Q: The target is ProP effector from Ectothiorhodospiraceae, possibly one domain of it, and the binder is an 89-residue minibinder. What is this target, and where does the binder sit?

Target sequence: MATSETQKRQRAERTRAFLDQLMEQFPACFTRDREQIRPLAIGIQKSLRDALARNPETEETPGWLVRQALALYTRSPAYLDATIARRNRIHLDGSDAGEVSDEAVRYAQERRDEQKKRRAAKRKQHAKAAKPRKPSAEERKQQKLEALARKFNA
Starting binder sequence: QRLYSRAEAEELSDSLSDEENAVIDEFEKATGISPEVDADASDDTKELLKAFKKALKKLKLSKEQRERVALKLAIAFGNYPAWMEVVDQ

In silico complex, binder last:
């Protein structure tokens, strides 16, 4: 069995390639342009899987691949900023899918603030030019749980 | 200009097995809610937990596999003790 690190790397590479493919297949919805990017419609995962299933070239796309591509896209700084700015959601076909909720904006803001804190801490750590310390698996799990608790207990 | 880095993509990736992912597929089918993109869209944790329990009964996983799926859902939806309680049943 390949190591879990090798499998994660292969899945990440496949996910990036698949997201590039989505931008080609559904350009009315997915974009790299920070000026045009919009939050996705609620239920976009189902709409996308249905569309992929109808095309013989993509009918066997695994559900995990769809989930990971959408996660990569929706957690990007540009996407979170679009949500915070309250840009209306967009359907797969490019039509308007309504407003973002106050909760969606709050979640996006918390996630964006966490990203900025992590980037600032990483920059400070590199500026010291000392021995960088990688967080342990336990520390990463706790960080994820704490972030999640803030999201749902706010 | 890229929306994400390679390091960010690797950090978000997981290594759940096909069997573990099938539970999440069944959960998504039953609820219409995806843990990766719809976490802020549902307040009804009870309905989500019921769907998770049904998916676990349909797809036989080891306790360890069930715990990994429950952790992923708890990270997405919160209420960690509730998700883990389903696994222990």
């Amino acid at each position: 069995m390949a190591t879990s690190e090798t499998q994660k790397r292969q899945r990440a590479e496949r996910t990036r390639a698949f997201l590039d493919q989505l931008m080609e297949q559904f350009p009315a919805c997915f974009t790299r342009d920070r000026e045009q990017i919009r939050p996705l419609a609620i239920g976009i995962q189902k709409s996308l899987r249905d569309a992929l299933a109808r095309n013989p070239e993509t009918e066997e796309t695994p559900g995990w691949l769809v989930r990971q591509a959408l996660a990569l896209y929706t957690r990007s700084p540009a996407y979170l900023d679009a949500t915070i700015a309250r840009r209306n959601r967009i359907h797969l076909d490019g039509s308007d899918a309504g407003e973002v909720s106050d909760e969606a904006v709050r979640y996006a803001q918390e996630r964006r603030d966490e990203q900025k804190k992590r980037r600032a801490a990483k920059r400070k750590q590199h500026a010291k030019a000392a021995k960088p310390r990688k967080p342990s698996a336990e520390e990463r799990k706790q960080q994820k749980l704490e972030a999640l608790a803030r999201k749902f207990n706010a | 200009q890229r929306l994400y880095s390679r390091a960010e993509a690797e950090e978000l990736s997981d290594s759940l097995s096909d069997e573990e992912n099938a539970v999440i597929d069944e959960f998504e089918k039953a609820t219409g809610i995806s843990p990766e993109v719809d976490a802020d869209a549902s307040d009804d944790t009870k309905e989500l937990l019921k769907a998770f329990k049904k998916a676990l009964k349909k797809l036989k996983l080891s306790k360890e596999q069930r715990e990994r799926v429950a952790l992923k859902l708890a990270i997405a939806f919160g209420n960690y003790p509730a998700w883990m309680e389903v696994v222990d049943q």

A: ProP effector, also called ProQ, belongs to a family of RNA-binding proteins. The site combines target helices rich in basic residues, such as Lys8, Arg11, Arg49, Arg67 and Arg111, with a loop at Leu40 to Gly43. Trp64, Leu70 and Ala71 add nonpolar surface, and Glu103 and Glu114 add some negative charge. Both the structures and the verdicts on binding are computed; none of this has been measured. Each mutant starts from the best design so far, and its substitutions are carried forward only if it is predicted to be better.

Q: Take binder helix 2 first: Asn21 to Glu with Asp25 to Ser. What happens?

A: Asn21 packs against target Trp64 and hydrogen-bonds to target Arg67 through both backbone and side chain, while Asp25 forms salt bridges with target Arg49 and Arg67. The mutant shows a large predicted loss. Glu21 gains salt bridges to target Arg11 and Arg67, but Ser25 keeps only a hydrogen bond to Arg67, and the pose shifts. Probably a neutral serine cannot replace an acid between two arginines, though the pair is not separated.

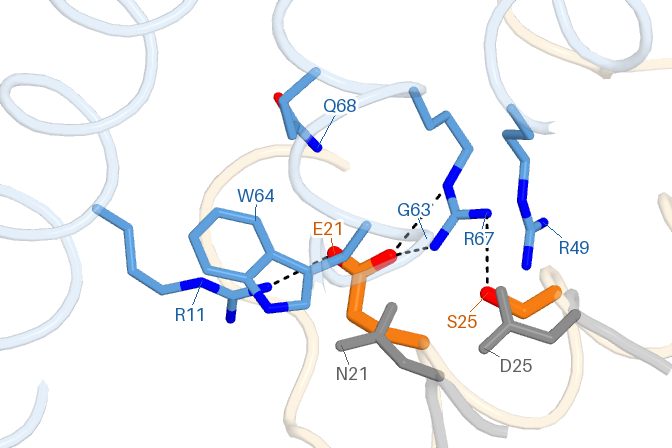
Asn21 to Glu and Asp25 to Ser, with the old side chains gray, the new ones orange, and target Arg11, Arg49, Trp64 and Arg67 among the residues in blue. In every panel, a dashed line is a polar contact in that particular model; a bond that most other predictions lack is treated as absent in the text.

Q: What about two tyrosines, Ala9 to Tyr in helix 1 and Ser15 to Tyr in the loop after it?

A: Ala9 packs on target Arg16 and Leu72; Ser15 makes only light contact with target Gln7, Lys8 and Arg11. There is a plain predicted loss. Tyr9 leaves Ala9's partners and leans on target Arg75, while Tyr15 still only grazes Lys8 and Arg11. The larger side chain at 9 may not fit where alanine did.

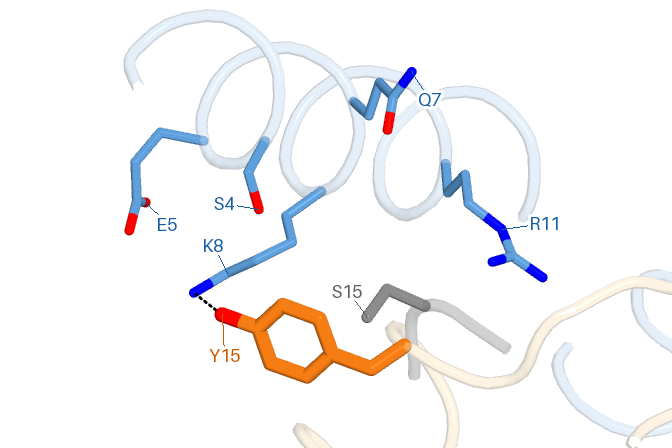
Ser15 to Tyr, near target Gln7, Lys8 and Arg11.

Q: Now two acids become their neutral amides: Glu10 to Gln in helix 1 and Asp25 to Asn in helix 2.

A: Glu10 lightly touches target Arg9 and Ala12, and Asp25 holds its salt bridges to Arg49 and Arg67. The predicted loss is large. Gln10 finds a hydrogen bond to target Arg75, and binder Arg6 pairs with target Glu114, yet Asn25 keeps just a hydrogen bond to Arg67. The missing charge at 25 is a likely contributor, since the new contacts elsewhere do not make up the difference.

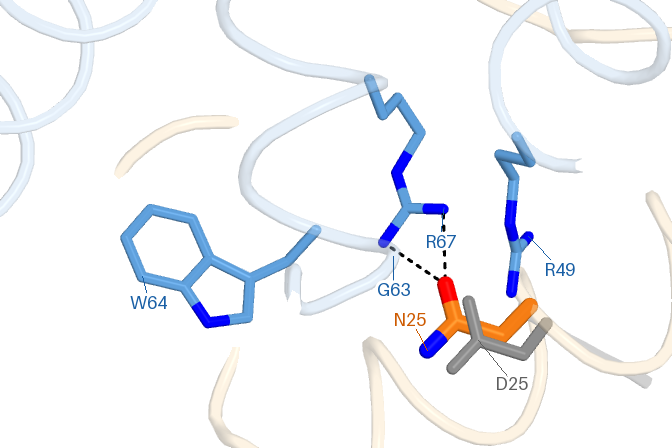
Asp25 to Asn, beside target Arg49, Trp64 and Arg67.

Q: The next mutant joins Tyr4 to Phe, near the start of the chain, with Ala76 to Met and Phe77 to Met in helix 4.

A: Tyr4 packs on target Arg16, Leu19 and Leu72; the two helix 4 residues have no steady target contact. This is a predicted loss. Phe4 loses its contacts as the pose shifts, Met76 only brushes target Tyr107 and Arg111, and Met77 touches nothing steadily. Since phenylalanine keeps the aromatic ring, the contacts do not say which substitution is responsible.

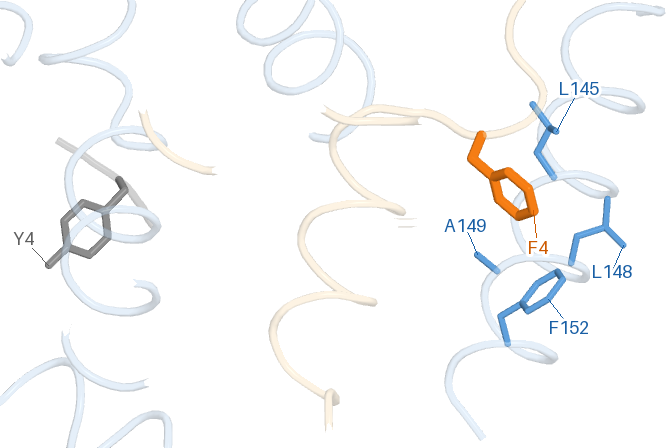
Tyr4 to Phe, with target Leu145, Leu148, Ala149 and Phe152, the old binder laid onto the new pose.

Q: Asp25 to Asn again, this time with Asp38 to Asn in the loop after helix 2?

A: Asp25 has the same two salt bridges, and the side chain of Asp38 hydrogen-bonds to the backbone of target Gly43. The mutant suffers a large predicted loss. Asn25 again keeps only a hydrogen bond to Arg67, and Asn38 is left with light contact to target Ile42 and Gly43. Lost negative charge facing arginines is again a plausible reason, with position 38 perhaps adding to it.

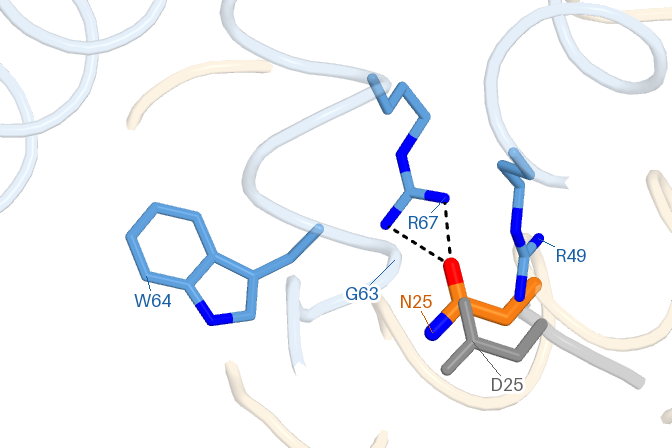
Asp25 to Asn, with target Arg49, Gly63, Trp64 and Arg67.

Q: Suppose Ala9 becomes Trp, Glu10 becomes Phe and Ser15 becomes Asp.

A: The old residues are the small Ala9 on Arg16 and Leu72, and two light contacts at 10 and 15. A large predicted loss follows. Trp9 has no steady partner on the target, Phe10 packs on Arg75 and Asp15 on Lys8, in a shifted pose. Bulk at 9 again looks unsuited, although three changes share the blame.

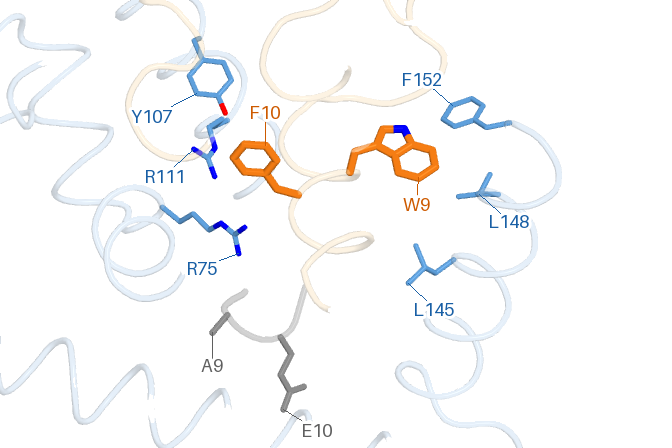
Ala9 to Trp and Glu10 to Phe, near target Arg75, Tyr107 and Arg111, the old binder laid onto the new pose.

Q: And Asp14 to Gly at the end of helix 1, with Asp40 to Ala in the later loop?

A: Asp14 lightly touches target Lys8, Arg11 and Gln68, and Asp40 packs on target Ala104. There is no predicted change to speak of, so neither substitution is kept. Gly14 has no steady contact, while Ala40 packs on target Glu103 and Tyr107. Perhaps neither acid contributes much.

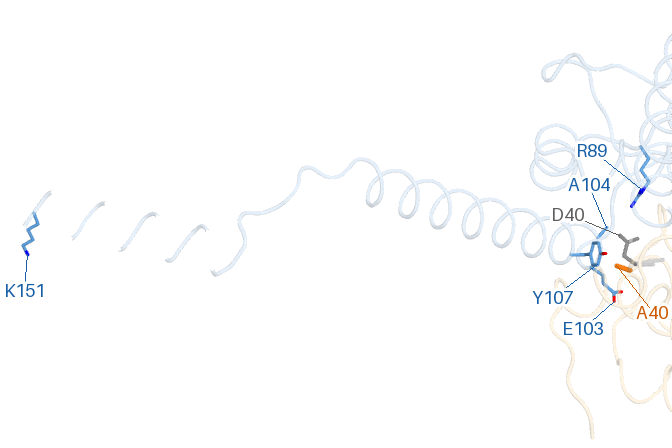
Asp40 to Ala, with target Glu103, Ala104 and Tyr107.

Q: What follows from Glu10 to Met, Ser13 to Arg and Glu28 to His, spread over helices 1 and 2?

A: Glu10 is a light contact. Ser13 packs on target Ala12 and hydrogen-bonds to Gln68, and Glu28 bonds to target Gln45 and forms salt bridges with Arg49 and Arg67. The result is a large predicted loss, and the binder is no longer placed reliably, so new contacts cannot be read. Removing an acid and adding an arginine near so many basic residues probably hurts.

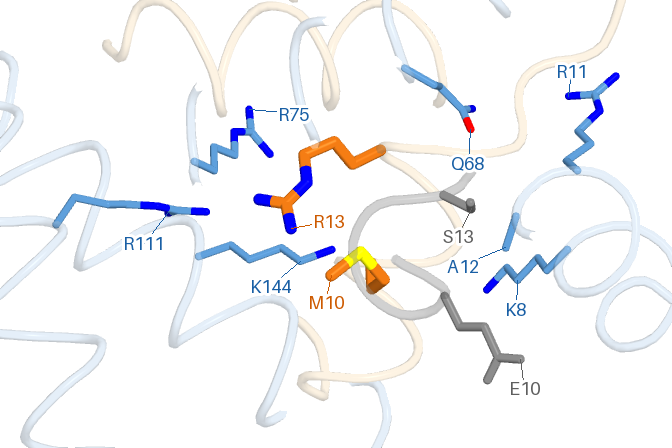
Ser13 to Arg and Glu10 to Met, near target Lys8, Arg11, Gln68 and Arg75, the mutant laid onto the earlier pose.

Q: Is a longer amide tolerated: Asn21 to Gln, with Leu71 to Ile in helix 4?

A: Asn21 works on Trp64 and Arg67 as before, and Leu71 lightly touches target Leu145. The mutant is a predicted loss. Gln21 retains every listed contact of Asn21, Ile71 has none that is steady, and the pose shifts. The contacts leave this result unexplained.

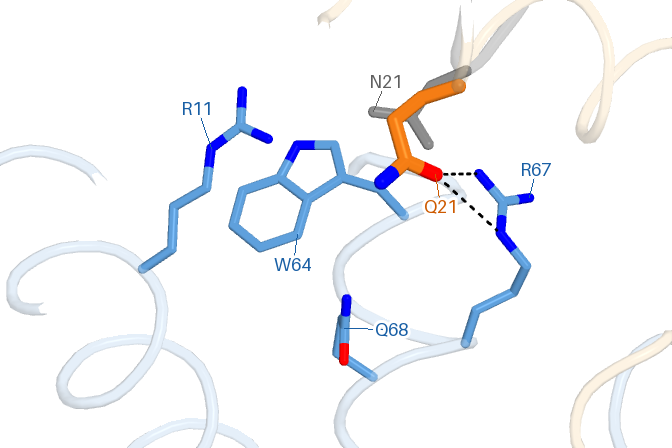
Asn21 to Gln, with target Arg11, Trp64, Arg67 and Gln68.

Q: Three loop positions change together: Leu16 to Ala, Pro35 to Glu and Glu36 to Met.

A: Leu16 gives a backbone hydrogen bond to target Arg11, Pro35 has no steady contact, and Glu36 packs on target Arg67 and Ala71 with a salt bridge to Arg75. The predicted loss is large. With no trustworthy placement of the mutant, there are no new contacts to compare, and the cause stays open.

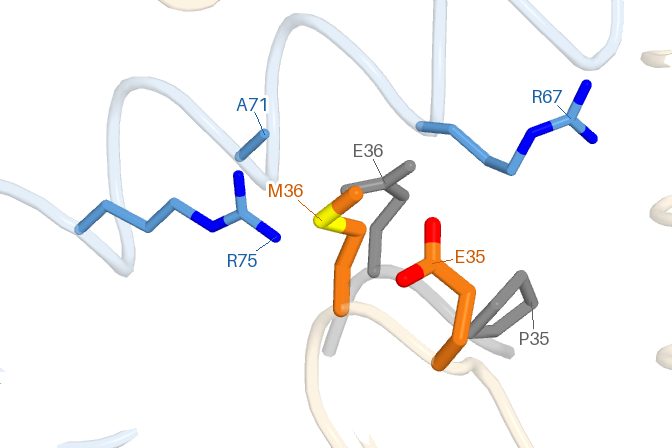
Glu36 to Met and Pro35 to Glu, with target Arg67, Ala71 and Arg75.

Q: How does Tyr4 to His fare alongside Ser15 to Gly and Glu28 to Ile?

A: Tyr4 packs on Arg16, Leu19 and Leu72, Ser15 is a light contact, and Glu28 pairs with Arg49 and Arg67. This is a predicted loss. His4 and Gly15 hold nothing steadily, and Ile28 still packs on Gln45 and Arg67 but without a salt bridge. A nonpolar side chain probably cannot satisfy those two arginines.

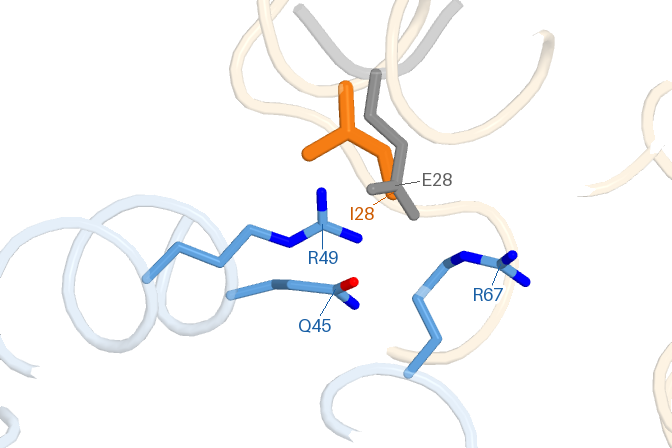
Glu28 to Ile, with target Gln45, Arg49 and Arg67.

Q: Next come Asn21 to Lys in helix 2, Ile75 to Leu in helix 4 and Tyr80 to Phe in helix 5.

A: Asn21 is the Trp64 and Arg67 contact, Ile75 packs on target Leu148, and Tyr80 lightly touches Leu145. The mutant takes a large predicted loss and has no dependable pose. A positive lysine placed where asparagine met Arg67 likely meets repulsion, though the other two changes cannot be excluded.

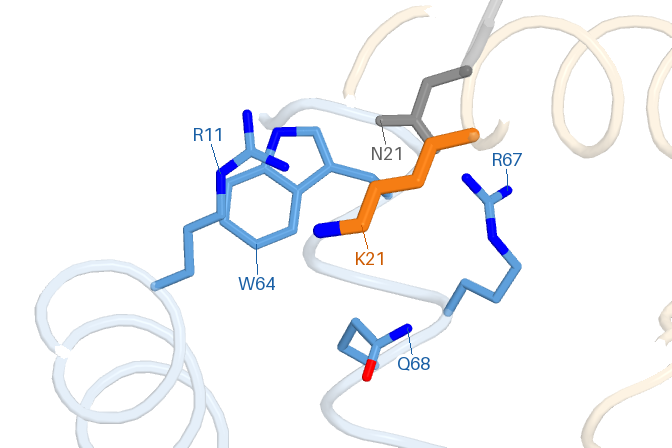
Asn21 to Lys, with target Arg11, Trp64, Arg67 and Gln68.

Q: What do Tyr4 to Gln, Ser15 to His and Glu36 to Asp do?

A: Here Tyr4 and Glu36 are the main contacts, on the Leu72 and Arg67 sides of the site, with Ser15 marginal. Again there is a predicted loss. Gln4 has no steady contact, His15 packs on Lys8, and Asp36 packs on Arg67 without the salt bridge to Arg75. The shorter acid may reach less far, but Tyr4's lost packing is equally suspect.

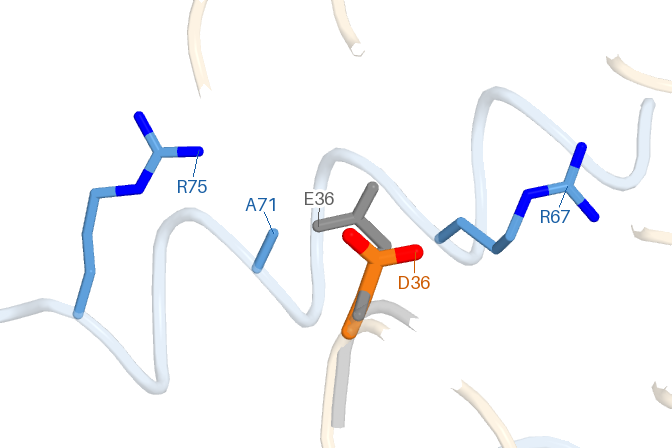
Glu36 to Asp, with target Arg67, Ala71 and Arg75.

Q: Positions 14 and 40 return, now as Asp14 to Ala and Asp40 to Gly.

A: Asp14 is a light contact and Asp40 packs on Ala104. This mutant is a predicted gain, so both substitutions are carried forward. Ala14 lightly touches Lys8 and Gln68, and Gly40 barely meets Glu103. In the shifted pose, binder Glu11 gains a salt bridge to Lys8 while Glu36 loses its own to Arg75. The contacts do not explain why this pair does better than glycine at 14 with alanine at 40.

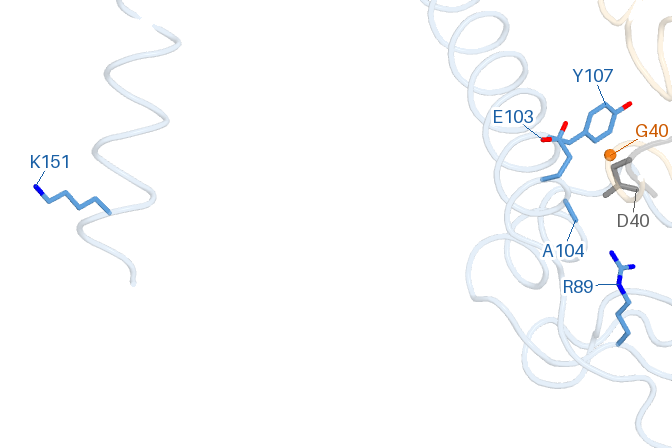
Asp40 to Gly, with target Glu103, Ala104 and Tyr107.

Q: On that design, what about Ser15 to Asn, Ile24 to Leu in helix 2 and Glu36 to Ala?

A: Ser15 now shares a backbone hydrogen bond with target Thr3, Ile24 packs on Arg67, and Glu36 packs on Arg67 and Ala71. The outcome is another predicted gain, and all three are carried forward. Asn15 packs on Lys8, Leu24 stays on Arg67, and Ala36 packs on Arg67, Leu70 and Ala71, with a backbone hydrogen bond to Thr74. A small nonpolar residue plausibly suits Leu70 and Ala71, but the three effects are not separated.

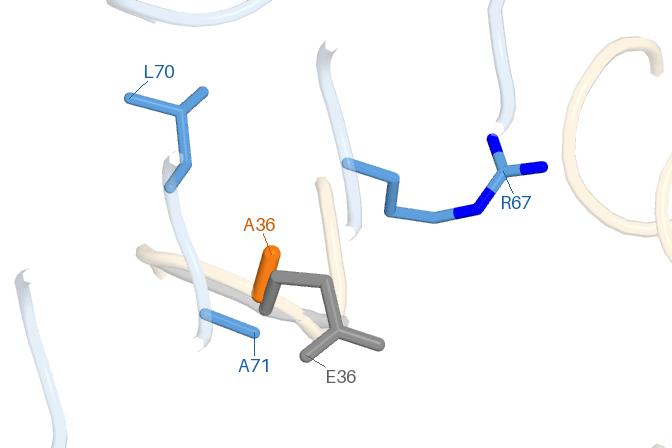
Glu36 to Ala, with target Arg67, Leu70 and Ala71.

Q: And Asp25 to Ser, with Ile33 to Gln and Ser34 to Ala in the following loop?

A: Asp25 bridges Arg49 and Arg67, Ile33 lightly touches Ile42, and Ser34 packs on Gln45. The mutant shows a large predicted loss, with no reliable pose to inspect. Loss of the acid at 25 is the likeliest contributor, as in the other mutants lacking it.

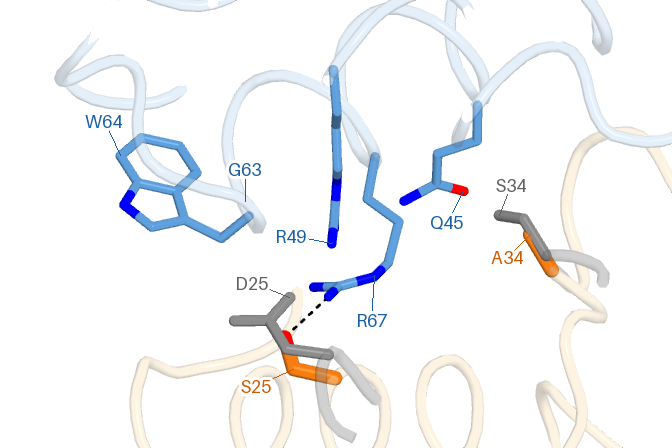
Asp25 to Ser and Ser34 to Ala, with target Gln45, Arg49, Trp64 and Arg67.

Q: Which design ends up best overall?

A: It is the starting design with Asp14 to Ala, Ser15 to Asn, Ile24 to Leu, Glu36 to Ala and Asp40 to Gly, a large predicted gain over the start.

Final binder sequence: QRLYSRAEAEELSANLSDEENAVLDEFEKATGISPAVDAGASDDTKELLKAFKKALKKLKLSKEQRERVALKLAIAFGNYPAWMEVVDQ

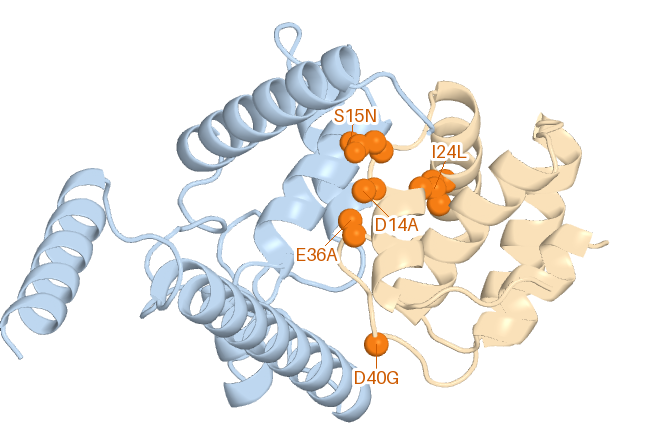
The whole final complex, target pale blue and binder pale orange, with the side chains that differ from the start as orange spheres.

Q: So what does this target want from a binder?

A: The predictions favor acids in helix 2 facing Arg49 and Arg67. Every mutant replacing Asp25 with Asn or Ser has a large predicted loss, and both replacing Glu28 lose too, though always alongside other changes. Asn21, against Trp64 and Arg67, is best left alone: Glu, Gln and Lys there all come with losses. In the loop, the predictions favor Asp38 for the Gly43 backbone and a small nonpolar residue at 36, beside Leu70 and Ala71. Small residues also serve at 14 and 40, where acids seem dispensable, and Asn15 and Leu24 belong to the better design. In helix 1, Ala9 is better kept small, and Arg6 suits acidic Glu114. Tyr4 is worth keeping, since Phe, His and Gln all lose its contacts, though it is not among the final design's main ones. What to avoid is neutralizing the acids that meet the arginines, adding positive charge near them, or putting a large aromatic at 9. Because the substitutions came in groups, these remain leanings, not proofs.